# Editing a nanobody against a Haladaptatus universal stress protein

The target is a universal stress protein from an unclassified Haladaptatus, possibly one domain of it: MRILVAIDSSECSFTALSYALDLYEMGGVELDVVHVTDFKTDATEALVAKAREMLADAGIDTEPEVVTNLGLDTPKASVRVGQRIVELATERGADQIVVGRHGETGMLEKIILGSTSETVVKGAEIPVTVIPA

The starting nanobody, numbered sequentially like the target: QVQLQESGGGSVQAGGSLKLSCAASGRSISTFSLGWFRQAPGQDREFVATISKSGRTYYADSVKGRFTISRDNAKNTGYLQMNSLKPEDTAVYYCAALGVSEEDGSWDIVYWGQGTQVTVSS

Structure prediction before any mutation:
Amino acid sequence: MRILVAIDSSECSFTALSYALDLYEMGGVELDVVHVTDFKTDATEALVAKAREMLADAGIDTEPEVVTNLGLDTPKASVRVGQRIVELATERGADQIVVGRHGETGMLEKIILGSTSETVVKGAEIPVTVIPA
Amino acid sequence: QVQLQESGGGSVQAGGSLKLSCAASGRSISTFSLGWFRQAPGQDREFVATISKSGRTYYADSVKGRFTISRDNAKNTGYLQMNSLKPEDTAVYYCAALGVSEEDGSWDIVYWGQGTQVTVSS
């Protein structure tokens, strides 16, 4: 089983990574950990470092892949990012996508689904697991 | 409503320099982040550089160290200084006004400019 995990700087996305690592440790799972963004920032370096530590603690000697150069036909960033996550899952033959419920700005507990996660759920033809904080 | 017009494009030999301008009309650009993007023949439009409202800059890896984005809010104009140009930099360059998105490292694209051609000969 191949699982694509999409992370950002949000607590939800790192809870999602932790969930996927629990599945990996049960065996029979390959993980692709990605961060999809329009451009890299200082926050990108920090989230990669945090994810790398979590992967290393599970015995995985790679770091998250940072994916840029998104299609700019879509002006709304969350739709662009979500569409790219779905495309990546197809390109890599993923059996499941794992994402956090909210993006970096999801401080409101009443928000059911962040715009990026909504785009992924609507666009994916494979199981999508959405992880709360 | 904002109208964006790029200028300063042209032909230059490899190793040369060009400075692009993005003149805005209609509204002040001080409320937007600005970005430069480019599209080579047969390719998708790609990110080049962005400058925030407060002046913080970010660059694509392919141009880092060679290009400098800046803005002059008093002149309602953005700029892209391009040094050490390579044939691979040949493209139509677009300015854009950018809005805040829910994710760091991303933006909503609010207005596109018309584009200016840059051609770098080997």

All structures and binding outcomes here are computed, not measured.

1. The first mutant combines Y58→L in CDR2 with S101→R and S106→N in CDR3. Y58 rests against target F39 and T41, S101 grazes target A77, and S106 brushes target T37–F39, A77 and V81. The combination likely disfavors complex formation strongly. N106 hydrogen-bonds to target T37 and D38, but L58 and R101 find no lasting partner, and binder G105 loses two backbone hydrogen bonds. These losses may outweigh the new bonds.

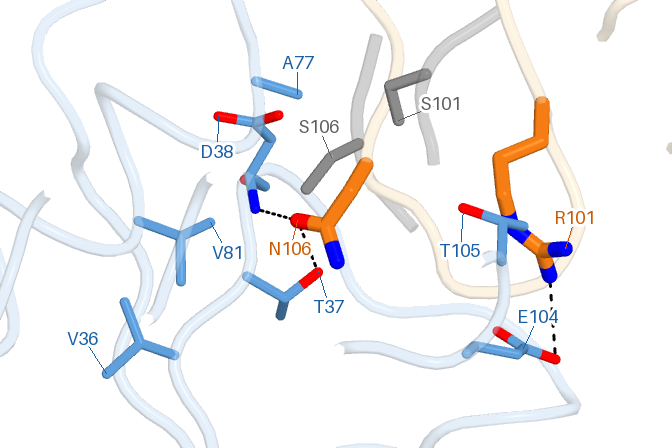
S106→N and S101→R near target T37, D38 and A77, with old side chains gray, new ones orange and target residues blue. Throughout, dashed lines are the polar contacts of just the one model drawn; only those that persist from model to model count as bonds in the text.

2. Next come E103→N, S106→Q and W107→H. E103 sits near the like-charged target D8, and S106 makes only light contact. W107 lies against target D38, F39, L72 and R80, with backbone hydrogen bonds to D38 and R80. Scoring these edits suggests much poorer binding. No reliable pose emerges. Histidine may be too small and polar to replace tryptophan here, though its effect is not isolated.

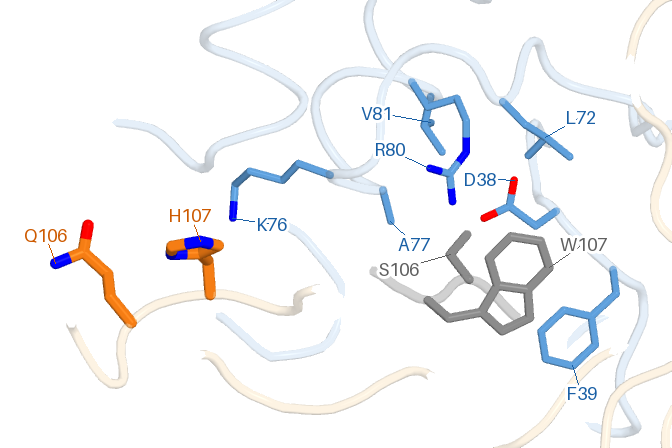
W107→H and S106→Q laid onto the earlier pose, near target D38, F39, L72 and R80.

3. D104→T changes a binder aspartate that hydrogen-bonds to target T41 and lies near target E104. The variant is predicted to bind the target far worse. The model cannot place it with confidence, which suggests that the aspartate's hydrogen bonding is worth more than relief from a nearby negative charge.

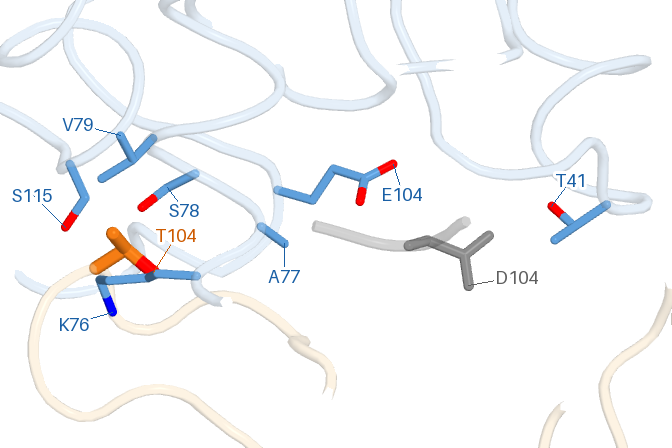
D104→T laid onto the earlier pose, near target T41 and E104.

4. This mutant carries G105→A, W107→Y and I109→V. The G105 backbone hydrogen-bonds to target T37, D38 and F39, and W107 sits between target F39, L72 and R80. I109 touches target L72 and P75 and pairs with the P75 backbone. Introduced together, the edits are a large predicted setback for binding. The pose becomes uncertain, and with three contact residues changed, this mutant alone cannot show which is responsible.

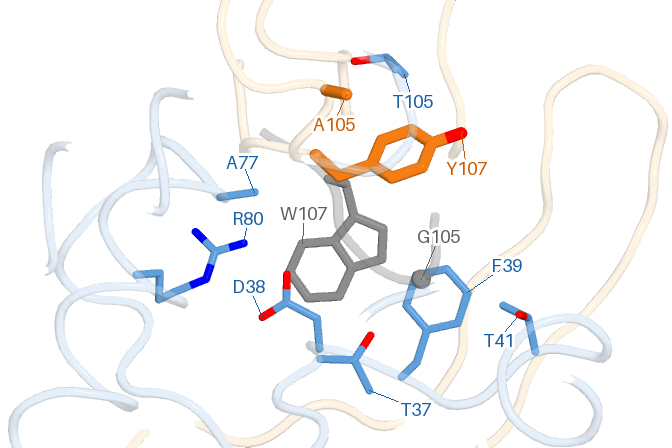
W107→Y and G105→A laid onto the earlier pose, near target T37, D38, F39 and R80.

5. W107→Y is now made alone, at the residue contacting target D38, F39, L72 and R80. Predicted binding is improved, and this becomes the working design. Tyrosine keeps all four partners and the backbone hydrogen bonds, while binder I109 lets go of target L72. The contacts do not explain the gain, but they suggest that one aromatic ring can fill the site. Mutant 4's loss therefore probably involves G105→A, I109→V or both.

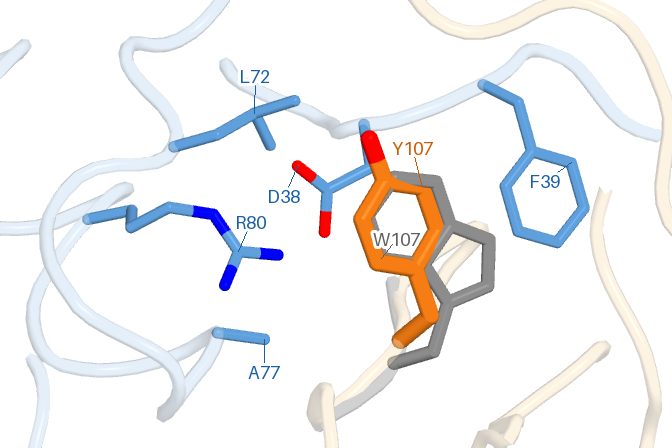
W107→Y among target D38, F39, L72 and R80.

6. R56→H, D108→Y and I109→M are tried together. R56 forms a salt bridge with target D42, D108 contacts target K76 and the A77 backbone, and I109 lies along target P75. For binding, the set is predicted to be highly detrimental. No dependable pose is found. Two charges that complement nearby target residues are removed at once, a plausible cause, although methionine may contribute.

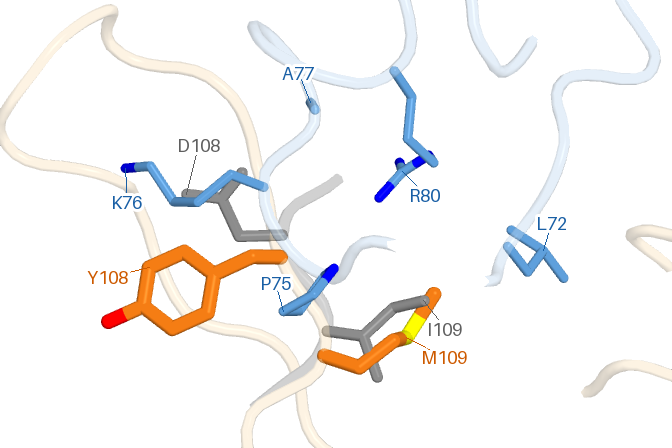
I109→M and D108→Y laid onto the earlier pose, near target P75, K76 and A77.

7. The edits are S101→N, G105→D and Y107→W. S101 skims target F39, G105 bonds to target T37–F39 through its backbone, and Y107 occupies the site by target L72 and R80. Together they likely disfavor complex formation by a wide margin. W107 keeps the same partners, and N101 has no stable contact. D105 adds hydrogen bonds to target H35, T37 and T44 but loses the backbone bond to F39. Fitting a charge here may be costly, and restoring tryptophan also undoes an earlier gain.

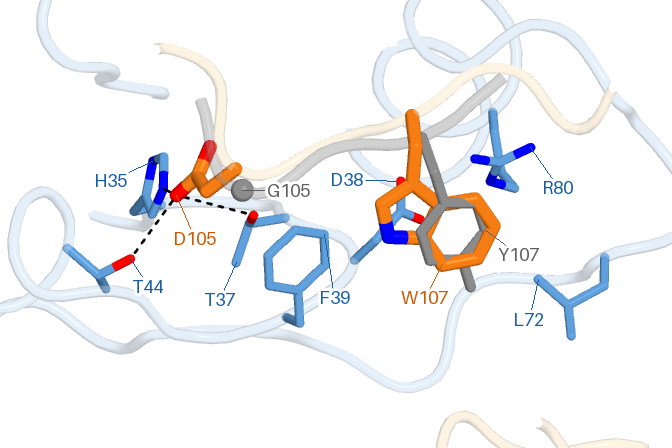
Y107→W and G105→D near target H35, T37, F39 and T44.

8. T50→V alters a CDR2 residue that leans on target F39. Scoring it suggests poorer binding. Valine, similar in shape but without the hydroxyl, still touches F39, so the contacts leave the decline unexplained.

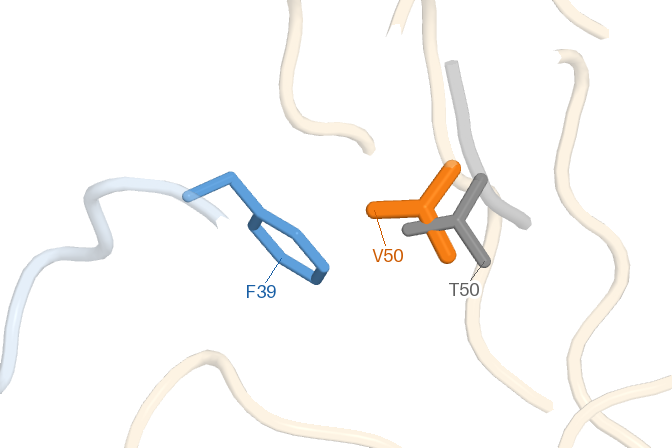
T50→V beside target F39.

9. E102→N replaces a CDR3 residue whose backbone hydrogen-bonds to target T41. The variant is expected to bind the target worse. N102 lies against target E104 instead. Binder G105 loses its bond to target D38, and Y107 loses contact with target L72 and R80, so the edit appears to unsettle the loop beyond its own position.

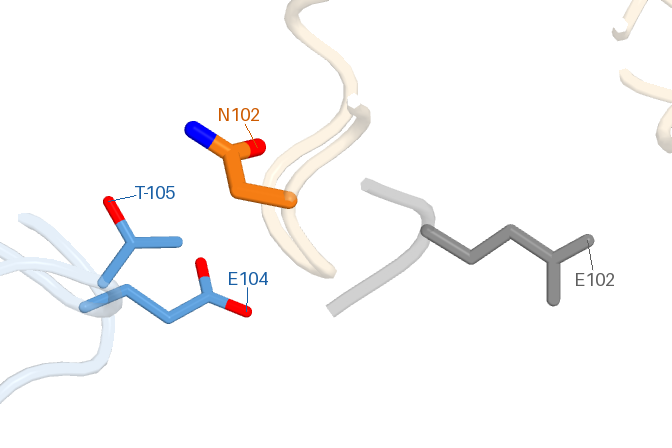
E102→N near target E104 and T105, with the old binder laid onto the new pose.

10. Y107→R swaps out the ring that meets target D38, F39, L72 and R80. Introduced into this binder, it is a major predicted setback. The nanobody adopts a different pose, in which R107 touches only target F39. A flexible, positive side chain is probably a poor substitute for a flat ring between hydrophobic residues and the target's own R80.

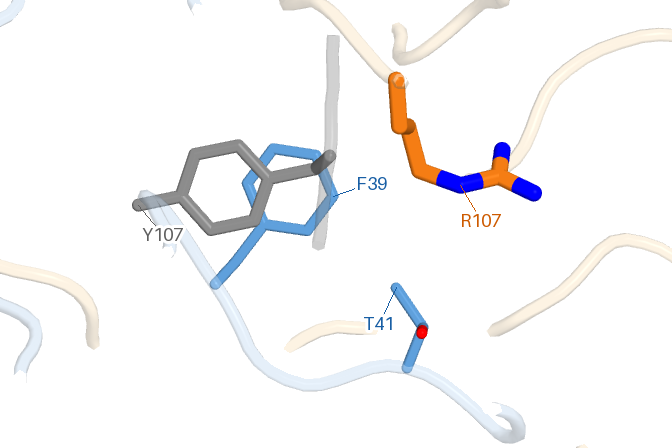
Y107→R near target F39 and T41, with the old binder laid onto the new pose.

11. This mutant combines Y58→N, Y107→V and D108→W. Both tyrosines contact target F39, while D108 lies by target K76 and A77. Computed binding is severely impaired. The complex has no trustworthy pose, perhaps because F39 loses two aromatic partners as K76 loses a neighboring acid.

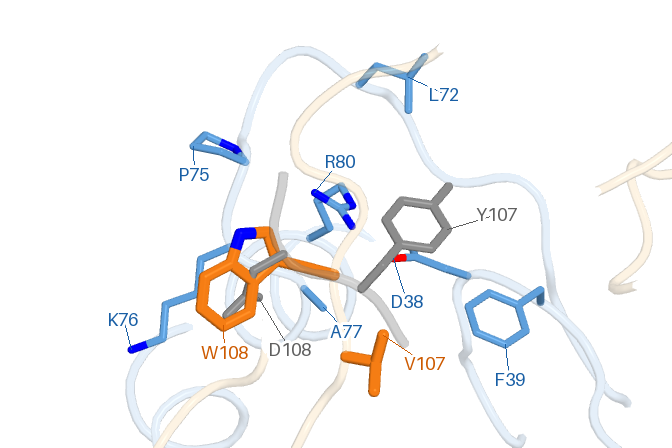
Y107→V and D108→W near target F39, L72, K76 and R80.

12. Y58→R, V100→Y and Y107→F change three residues that all touch target F39. For binding, the combination is predicted to be very detrimental. Its placement is uncertain. A charge at 58 or extra bulk at 100 could spoil the fit around F39, so this says little about phenylalanine at 107.

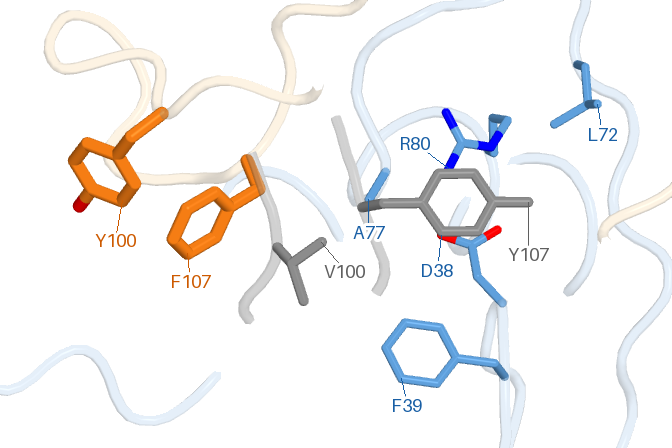
Y107→F and V100→Y laid onto the earlier pose, near target F39, L72 and R80.

13. T50→V is joined by S101→N and S106→L. T50 contacts target F39, S101 grazes it, and S106 lightly touches target T37–F39 and A77. The set likely favors complex formation, and it becomes the working design. V50 and N101 behave much like their predecessors, while L106 settles against target T37 and A77, and binder W112 leaves target L72. Added nonpolar packing at 106 is a plausible explanation, but is not isolated. T50→V is carried forward despite its predicted cost alone.

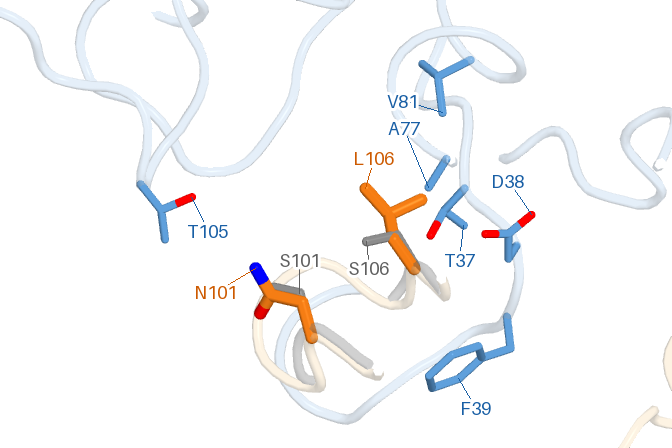
S106→L and S101→N near target T37, F39, A77 and V81.

14. Next are G99→E, E103→L and V110→L. Neither G99 nor V110 has a persistent target contact, and E103 sits near target E104. Scoring the mutant suggests better binding, and all three edits enter the working design. L103 packs against target E104, and binder D104 gains contact with target S9. Trading charge repulsion for packing may help, though E99 and L110, still without steady contacts, could act through the loop's shape.

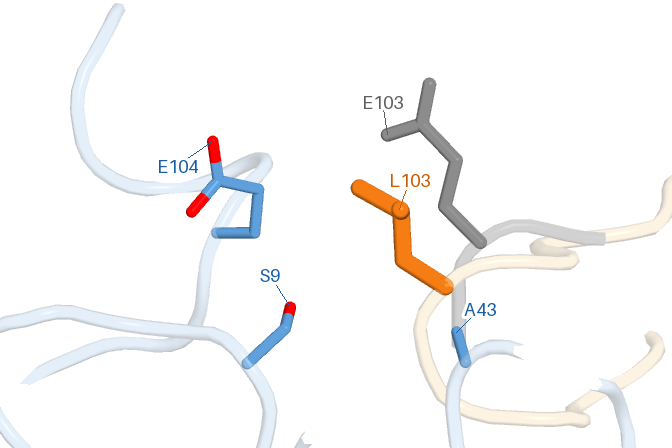
E103→L near target S9, A43 and E104.

15. The edits are Y58→Q, L103→E and G105→S. Y58 touches target F39 and T41, L103 rests on target E104, and G105 bonds to target T37–F39. The variant is predicted to bind far worse. The pose shifts, and E103 hydrogen-bonds to target E104, T105 and S115. However, Q58 and binder V100 lose target F39, and S105 lacks glycine's backbone bonds. The new polar contacts apparently cannot replace that grip.

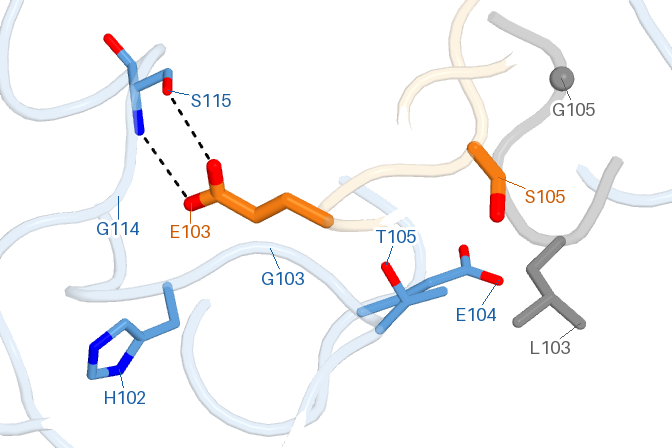
L103→E and G105→S near target E104, T105 and S115, with the old binder laid onto the new pose.

16. Y58→Q, G105→L and Y107→K replace two rings on target F39 and the glycine running along target T37–F39. Introduced together, they are a large predicted setback for binding. No convincing pose remains. Losing both rings while adding bulk at 105 may leave little to hold this stretch of the target.

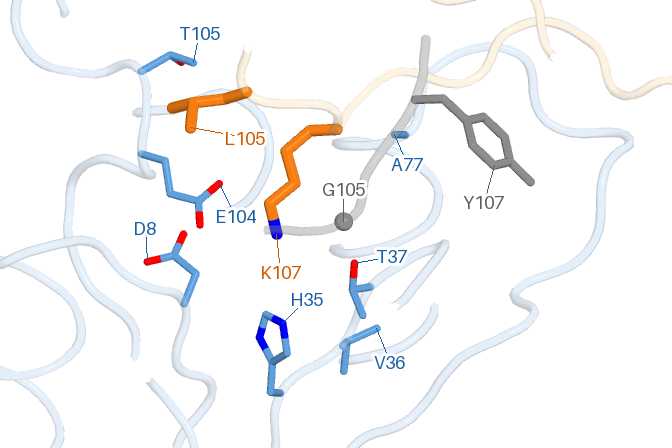
Y107→K and G105→L near target H35, T37 and A77.

The best design is mutant 14, which carries T50→V, G99→E, S101→N, E103→L, S106→L, W107→Y and V110→L. It has a confidently modelled interface and is predicted to bind far better than the start.

Its sequence is: QVQLQESGGGSVQAGGSLKLSCAASGRSISTFSLGWFRQAPGQDREFVAVISKSGRTYYADSVKGRFTISRDNAKNTGYLQMNSLKPEDTAVYYCAALEVNELDGLYDILYWGQGTQVTVSS

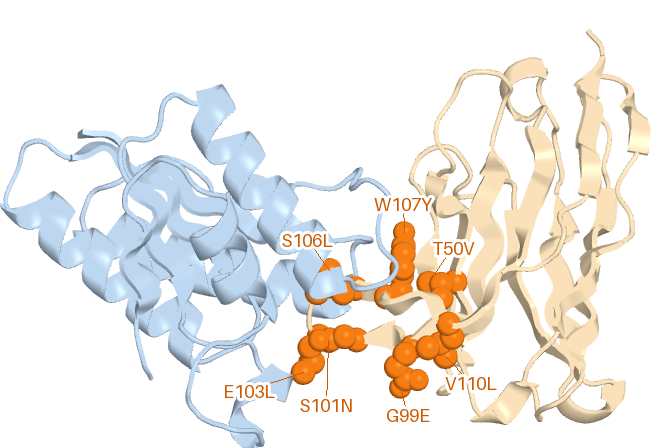
The final complex, with the target pale blue, the binder pale orange and side chains that differ from the start as orange spheres.

For this target, the predictions favor a binder that surrounds target F39 and runs its CDR3 backbone along target T37–F39. Binder F47, V50, Y58, V100 and Y107 supply the packing around F39, while framework F37 and R45 cover target L72. Position 107 suits a large aromatic residue, with tyrosine ahead of tryptophan and arginine far behind. Glycine at 105 and tyrosine at 58 look worth keeping, since every mutant replacing either fares much worse, though always alongside other edits.

The predictions also favor leucines at 106, against target T37, A77 and V81, and at 103, against target E104, each gained as part of a set. Single edits support keeping binder E102 and D104, the latter ending up hydrogen-bonded to target S9. With less direct evidence, they favor R56 opposite target D42, D108 opposite target K76, and I109 along target P75. Avoid trading the packing on F39 or the CDR3 backbone bonds for new polar contacts, an exchange that repeatedly accompanies weaker predicted binding.